The starting design is a nanobody modelled against a histidine kinase from Caballeronia, or possibly a single domain of that protein. All the structures here are computed, and every verdict on binding comes from a prediction about the interface, with nothing measured.

Target sequence: MLLANADKALGESLSSLFALKGFSTDFALDVTSVRTIVRSWKPQVTFLDTRIGGCGNYALVRELRVLNGDRSGVIIAMSSFLPEEPVHLLKEAGYDGHCRRPCAVWQMTDLLEEFFAPGPGSAR

Starting nanobody: QVQLVESGGGLVQPGRSLRLSCAASGYTVSDWAMAWYRQAPGKQRELVASIFLNGRTRYADSVKGRFTISRDNGKNTVYLQMNSLKPEDTAVYYCNVLFGGYWGQGTQVTVSS

Structure prediction before any mutation:
């Protein structure tokens, strides 16, 4: 999974937690890093802070969907207030869902464990 | 005011089916990733199924092939069709937006002989 947030300490802490639970994790501090990681690594889930590139990151998400299609995985917007971003714009850009920060860690781990946990022959 | 009201639970024998309903007010169910969670006695609440903004669905491995999440935008309602029920499916079932912080009363599902 990829966590895209400008807060390096939060990104490191969450990445360490998810790694202890057995998930392959990475984090990105900026839009350029998100683009590079998603293009090459193709994470199954990306939690993308709507403020990392400003303005909801609509252009970035559209680009990821053009480049990788369904292989860009599940993309969850992380926002400070719901609905800070208009839901129709999030949907149009290609976000799969959204959560209000701080996103509950148990809900994030639950999503990964229940929907994306490695099984026999699972993805990379 | 936002409300999610779960219904359709009950006591059933193993192998039977139930259909849960989640009536939403204050939400438009097509504008959210919607999910069903369940909580068995003494266990943490766990994600069971989700339907995402663009209609893609995902399921926990324990229910895959047996449960189907769907939504009816005209009725502003989310459903969980539960087939081939097993005793380990016994829990209180909750619907919510995927990362929602508000929880309703849920609906009890009990699967026993």
């Amino acid at each position: 999974m990829l966590l895209a947030n400008a807060d390096k300490a939060l990104g490191e802490s969450l990445s360490s937690l998810f790694a202890l639970k057995g998930f392959s994790t990475d984090f990105a501090l900026d839009v350029t890093s998100v683009r590079t990681i998603v293009r090459s690594w193709k994470p199954q889930v990306t939690f993308l802070d709507t403020r990392i590139g400003g303005c909801g990151n609509y252009a970035l998400v559209r680009e990821l969907r053009v480049l990788n299609g369904d292989r860009s995985g599940v993309i969850i917007a992380m926002s400070s207030f719901l609905p800070e971003e208009p839901v129709h714009l999030l949907k149009e850009a290609g976000y799969d869902g959204h959560c209000r920060r701080p996103c509950a860690v148990w809900q994030m781990t639950d999503l990964l464990e229940e929907f994306f946990a490695p099984g026999p022959g699972s993805a990379r | 005011q936002v409300q999610l009201v779960e219904s359709g639970g009950g006591l059933v024998q193993p192998g039977r089916s139930l259909r849960l309903s989640c009536a939403a007010s204050g939400y438009t169910v097509s504008d959210w990733a919607m999910a069903w969670y369940r909580q068995a006695p003494g266990k943490q609440r766990e994600l069971v199924a989700s339907i995402f903004l663009n209609g893609r669905t995902r399921y926990a491995d324990s229910v895959k092939g047996r449960f189907t999440i769907s939504r009816d935008n005209g009725k502003n309602t989310v459903y969980l069709q539960m087939n081939s029920l097993k005793p380990e499916d016994t829990a209180v079932y909750y619907c919510n937006v995927l990362f929602g912080g508000y929880w309703g009363q849920g609906t009890q599902v009990t699967v026993s002989s």

Residues are numbered sequentially along each chain, with no antibody numbering scheme. The binder meets a surface of strands, helices and loops. Its CDR1 lies against the target's Val87, Lys91 and His98, while CDR2 stretches from Lys91 and Asp96 across Val74 to Phe115 and Phe116. From CDR3, the binder's Phe99 reaches between the target's strands and the helix bearing Gln107 and Met108. The framework also leans on that helix, with Tyr37 and Trp103 against the target's Trp106, and Leu47 against its Leu111, Glu114 and Phe115.

Each mutant is compared with the template, meaning the best design so far, which at the outset is the starting nanobody.

The first swap is R58Y, in CDR2, where the binder's arginine rests against the target's Phe115 and Phe116. By the model's reckoning, the R58Y mutant is a far weaker binder than the template. No reliable bound arrangement emerges, so there are no new contacts to read. Tyrosine is a chemically reasonable neighbour for phenylalanines, and the old contacts do not explain the drop.

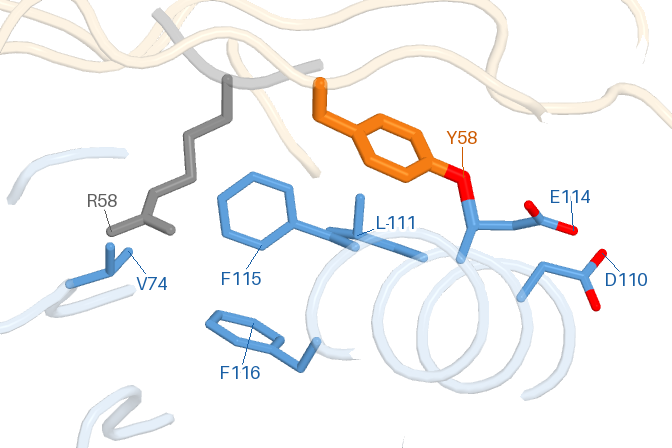
R58Y beside the target's Val74, Phe115 and Phe116, with the old side chain in gray, the new one in orange and target residues in blue. Each close-up shows one of several predicted models, with close polar atoms joined by dashes; the text counts only contacts that most of the models share.

F99Y adds a hydroxyl to the CDR3 ring that sits among the target's Phe47, Ile76, Cys99, Gln107 and Met108. Predicted affinity for the target after F99Y: sharply reduced. The model cannot place this mutant with confidence. The pocket is mostly nonpolar, and a hydroxyl there may lack both room and a hydrogen-bonding partner.

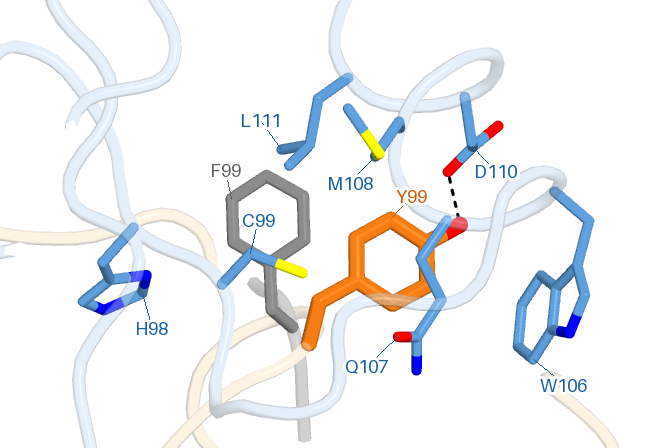
F99Y with the target's Cys99, Gln107, Met108 and Leu111.

F52H changes a CDR2 phenylalanine that lies on the target's Val74 and Asp96. Basically, F52H pushes predicted binding steeply downward. The docking becomes uncertain. Histidine keeps a flat ring, but a smaller and more polar one, which is probably a poorer cover for the valine.

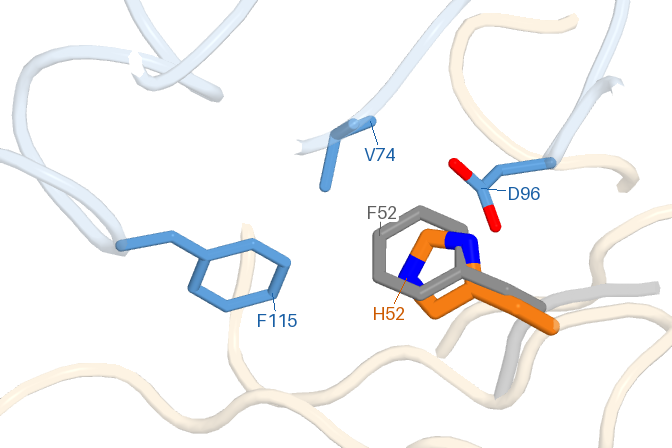
F52H laid onto the template's pose, near the target's Val74, Asp96 and Phe115.

Back in CDR3, F99G removes the side chain that touches the target's Phe47, Ile76, Cys99, Gln107 and Met108. Introduced into the binder, F99G gives a computed affinity that is severely compromised. No convincing complex forms in the model. Glycine would leave the pocket empty and may also loosen the loop.

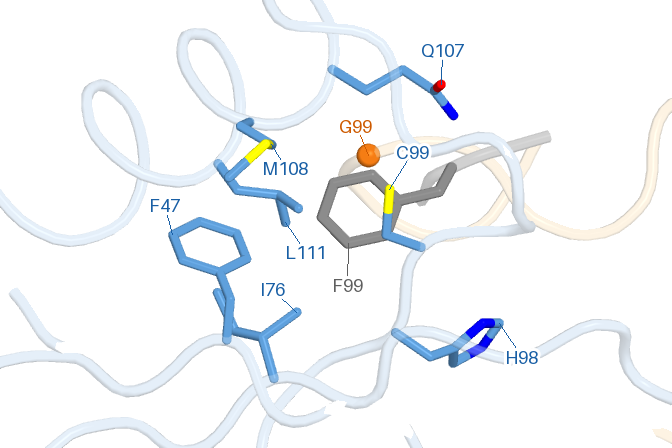
F99G with the target's Phe47, Ile76, Cys99, Gln107 and Met108.

F52W puts a larger aromatic in place of the ring on the target's Val74 and Asp96. F52W in the binder: likely a much poorer binder than the template, going by the prediction. Its position on the target is unresolved. Tryptophan's double ring may be too broad for the space that phenylalanine occupies.

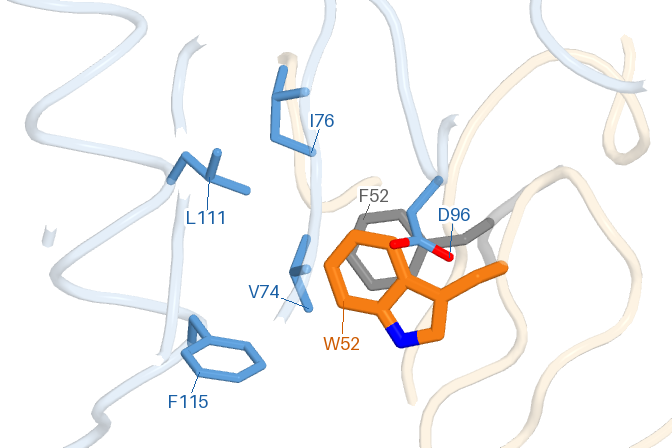
F52W among the target's Val74, Ile76, Asp96, Leu111 and Phe115.

F52L sets an aliphatic side chain against the same target pair, Val74 and Asp96. The model makes the F52L mutant a far weaker binder than the template, and offers no dependable pose. Leucine is hydrophobic but branched and smaller. Taken with histidine and tryptophan, this suggests that the site reads size and shape as well as greasiness.

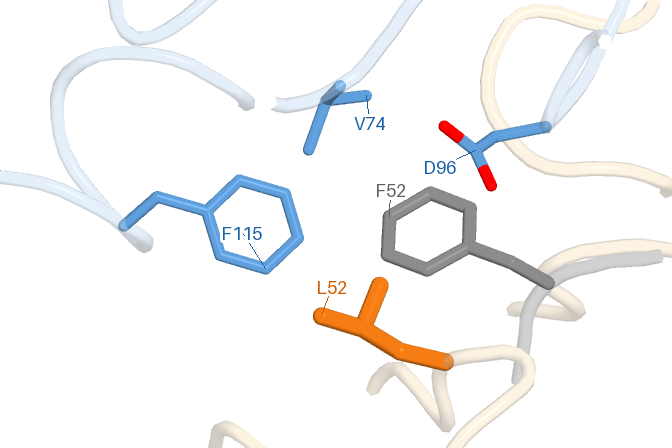
F52L beside the target's Val74, Asp96 and Phe115.

In CDR1, D31E lengthens an acidic side chain that touches the target's Val87. Expected affinity after D31E: essentially unchanged. Glu31 still meets Val87, and its backbone makes a hydrogen bond to the target's His98. The charge is the same and the extra methylene seems easy to accommodate, but with no clear gain the template keeps aspartate.

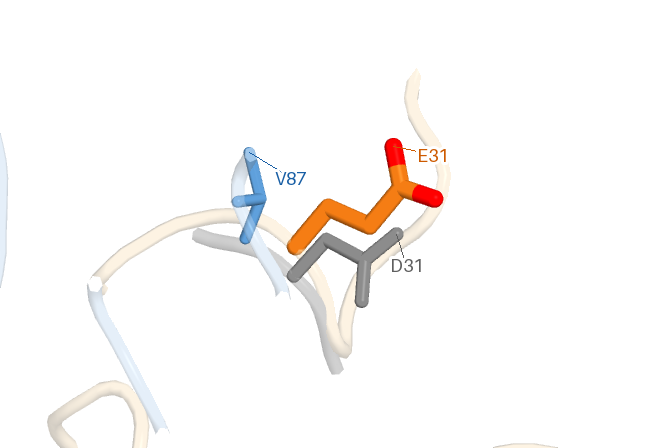
D31E next to the target's Val87.

L53W enlarges a CDR2 leucine that nestles against the target's Lys91, Asp96 and Gly97 and shares a backbone-to-backbone hydrogen bond with Asp96. In the model, L53W drives binding a long way downward. No trustworthy placement is found. Where two backbones come this close, a bulky indole could well force them apart.

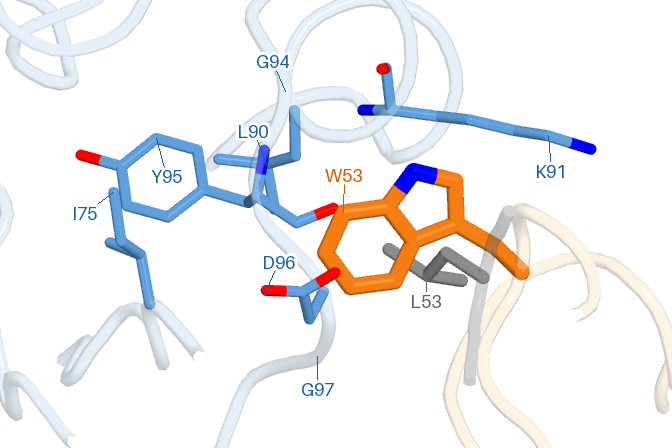
L53W laid onto the template's pose, among the target's Lys91, Tyr95, Asp96 and Gly97.

R58S shortens the arginine lying along the target's Phe115 and Phe116. Introduced into the binder, R58S leaves predicted affinity badly compromised. The model settles on no clear binding mode. Serine is probably too short to cover the two rings as arginine's long stem does.

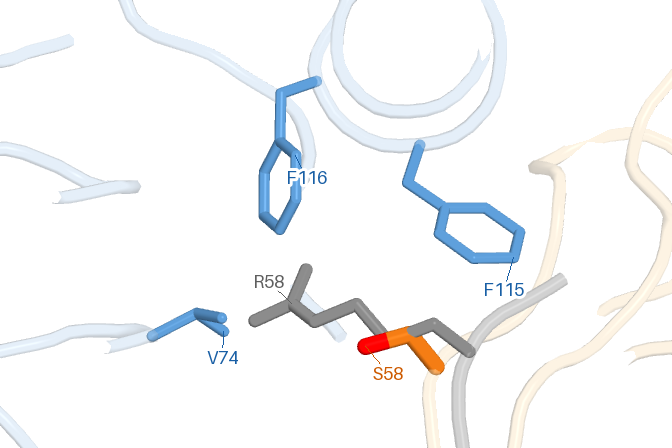
R58S with the target's Val74, Phe115 and Phe116.

S30G trims a CDR1 serine whose backbone hydrogen-bonds to the target's Lys91. S30G in the binder: predicted to be about on par with the template. Gly30 keeps that bond, and the binder's Asn54 picks up one to the target's Asp96. A backbone contact can outlast the loss of a side chain, which would explain the tolerance. The swap is not carried forward.

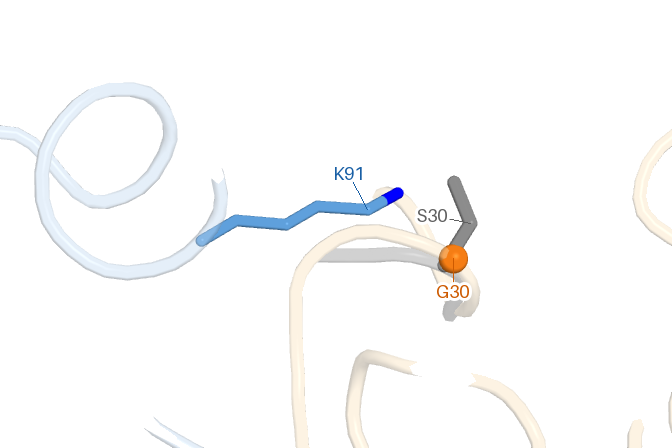
S30G beside the target's Lys91.

N54L replaces a CDR2 asparagine that only grazes the target's Lys91, Gly94, Tyr95 and Asp96. By the model's reckoning, the N54L mutant is a stronger binder than the template. Leu54 settles against Lys91 and Gly94. Elsewhere, the binder's Asp31 gains a salt bridge to Lys91, while its Leu47 loses a backbone hydrogen bond to the target's Asp110. Lysine has a greasy stem beneath its charge, and leucine plausibly covers that stem while the tip pairs with aspartate. This mutant becomes the template.

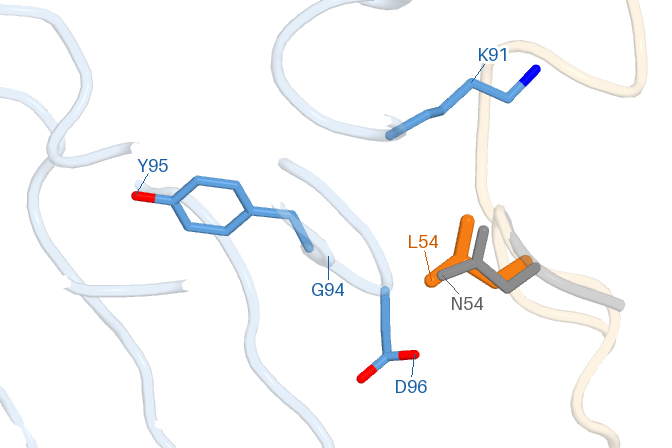
N54L with the target's Lys91, Gly94, Tyr95 and Asp96.

On this template, L98A shrinks a CDR3 leucine that makes only glancing contact with the target's His98 and Gln107. Computed affinity for the target after L98A: greatly reduced. The mutant has no well-defined place on the target. Such light contacts do not account for the loss, though the leucine may support the loop that presents the binder's Phe99.

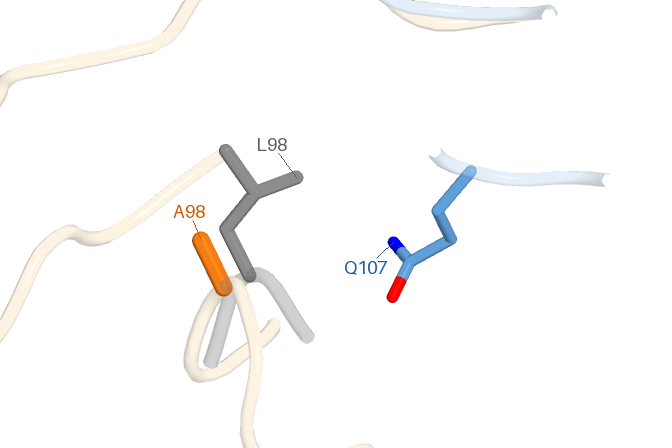
L98A laid onto the template's pose, near the target's Gln107.

F99I exchanges the CDR3 ring for a branched chain. In this template, Phe99 touches the target's Phe47, Ile76, Cys99, Gln107 and Met108, and its backbone hydrogen-bonds to Gln107. Basically, F99I sends modelled binding far downward. The predicted complex is too uncertain to interpret. Isoleucine is nonpolar, but it probably lacks the reach and flat face needed to fill the pocket.

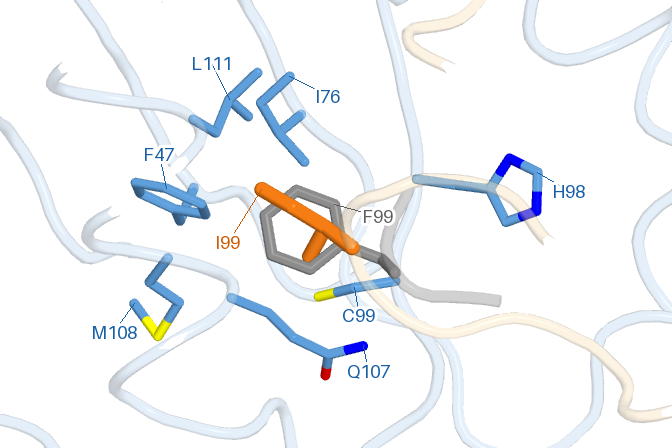
F99I among the target's Phe47, Ile76, Cys99, Gln107 and Met108.

F99Y now comes with Leu54 in place, altering the same ring in the same target pocket beside Gln107. Introduced into this template, F99Y gives an expected affinity that is heavily compromised. A credible pose is again missing. With tyrosine faring poorly in both backgrounds, as glycine and isoleucine each do in one, the pocket appears closely matched to phenylalanine.

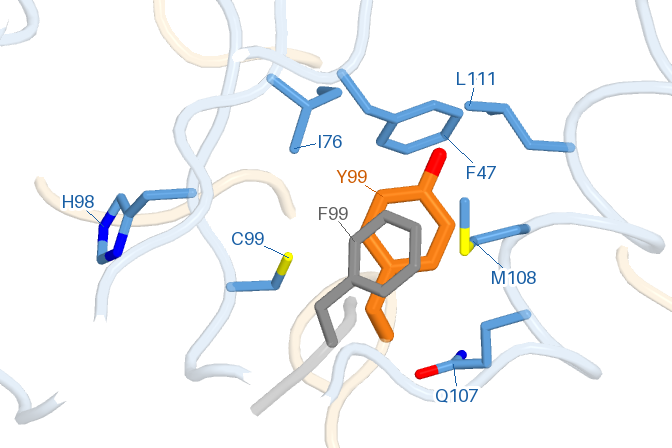
F99Y laid onto the template's pose, with the target's Phe47, Ile76, Cys99, Gln107 and Met108.

R58Y is likewise made on the Leu54 template, where the arginine still lies on the target's Phe115 and Phe116. R58Y in this binder: likely a better binder than the template, according to the model. Tyr58 keeps both phenylalanines and also reaches the target's Val74. Contact with the target's Ile76 passes from the binder's Phe99 to its Phe52. An aromatic ring seems well suited to this hydrophobic patch, yet the same swap is predicted to be very damaging in the starting design. The difference is Leu54, which may steady the pose enough for tyrosine to help, although the contacts do not show how. The template now carries N54L+R58Y.

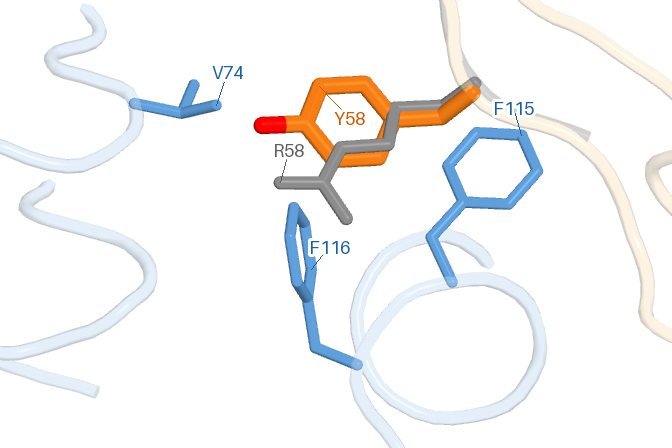
R58Y against the target's Val74, Phe115 and Phe116.

L53G strips away the leucine that rests on the target's Lys91, Asp96 and Gly97, at the point where the backbone bonds to Asp96. The L53G mutant is computed to be a much weaker binder than the template. The backbone bond survives, but the side-chain packing is gone, and the binder's Asp31 loses its salt bridge to Lys91 and its backbone hydrogen bond to the target's His98. The binder's Trp32, Phe52 and Leu54 gain contacts with the target's Val87, Leu111 and Asp96 respectively, and its Glu46 is no longer close to the like-charged target Glu114. These shifts evidently do not make up for the loss, suggesting that Leu53 helps seat the neighbouring loops.

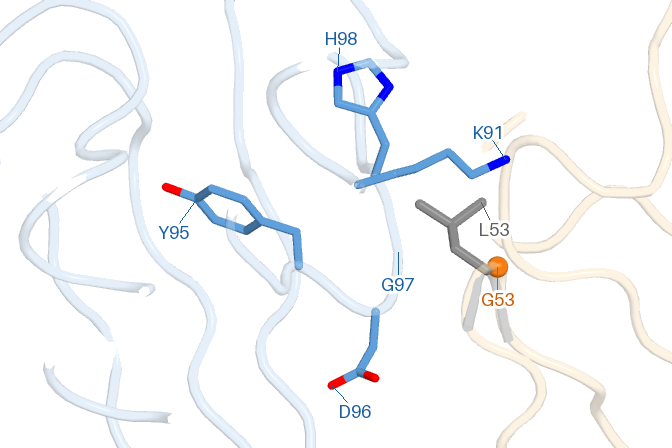
L53G with the target's Lys91, Asp96, Gly97 and His98.

L53H puts a polar ring in place of that leucine, against the target's Lys91, Asp96 and Gly97. Predicted affinity after L53H: strongly reduced. The model gives no firm arrangement for the pair. Together with tryptophan and glycine, histidine points to a site that prefers a medium-sized aliphatic side chain.

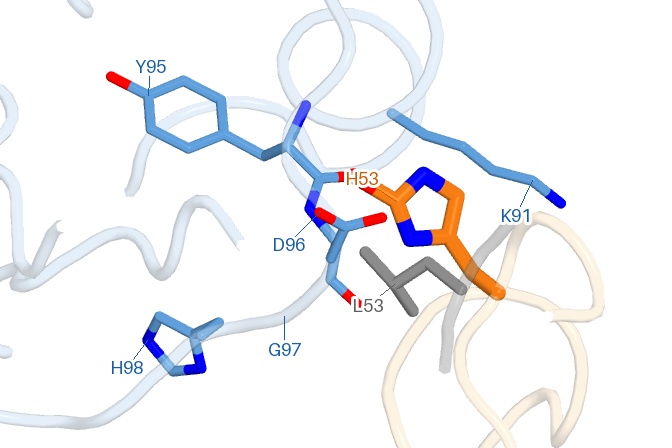
L53H among the target's Lys91, Tyr95, Asp96 and Gly97.

S30W adds bulk at the CDR1 serine whose backbone bonds to the target's Lys91. Basically, S30W pushes computed binding well downward. Trp30 loses the hydrogen bond and hardly brushes Lys91, although the binder's Phe52 gains contact with the target's Leu111. Since glycine is tolerated here in the starting design, the position probably needs to stay small so that its backbone can approach the lysine.

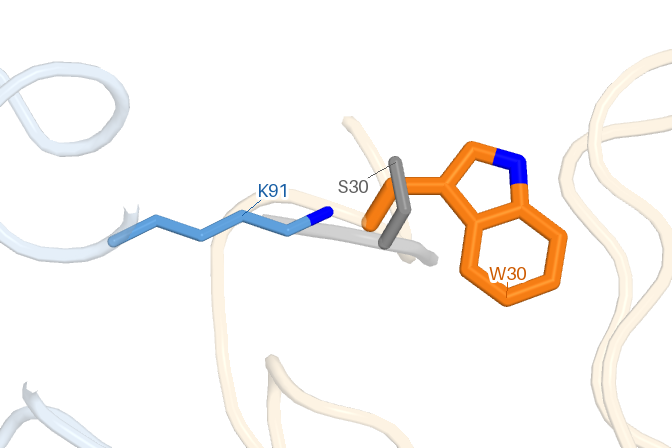
S30W near the target's Lys91.

The best design overall is N54L+R58Y. It is predicted to bind better than the starting nanobody, with moderate confidence in the modelled interface.

Final nanobody: QVQLVESGGGLVQPGRSLRLSCAASGYTVSDWAMAWYRQAPGKQRELVASIFLLGRTYYADSVKGRFTISRDNGKNTVYLQMNSLKPEDTAVYYCNVLFGGYWGQGTQVTVSS

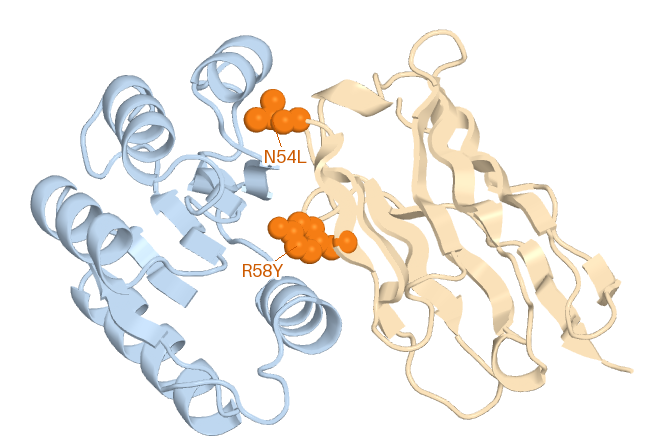
The whole final complex, with the target in pale blue, the binder in pale orange and the side chains of N54L and R58Y as orange spheres.

For this target, the predictions favor a closely fitted hydrophobic interface. They keep the binder's Phe99 in the pocket formed by the target's Phe47, Cys99, Gln107, Met108 and Leu111, and its Phe52 over the target's Val74, Ile76 and Asp96. They favor leucine at binder positions 53 and 54, around the target's Lys91 and the loop that follows it, and at position 98 despite its light contact. At binder position 58 they favor a large side chain over the target's Phe115 and Phe116, with tyrosine preferred only once Leu54 is present.

In CDR1, the predictions accept serine or glycine at position 30 and either acidic residue at 31, though the alternatives are tested only in the starting design. They argue against bulk at 30, shrinking 53, 58 or 98, rings at 53, and even conservative replacements for Phe52 or Phe99. The modelled gains come from filling out a loose contact beside the target's Lys91 and then extending the cover over its Val74, with the well-fitted residues left in place.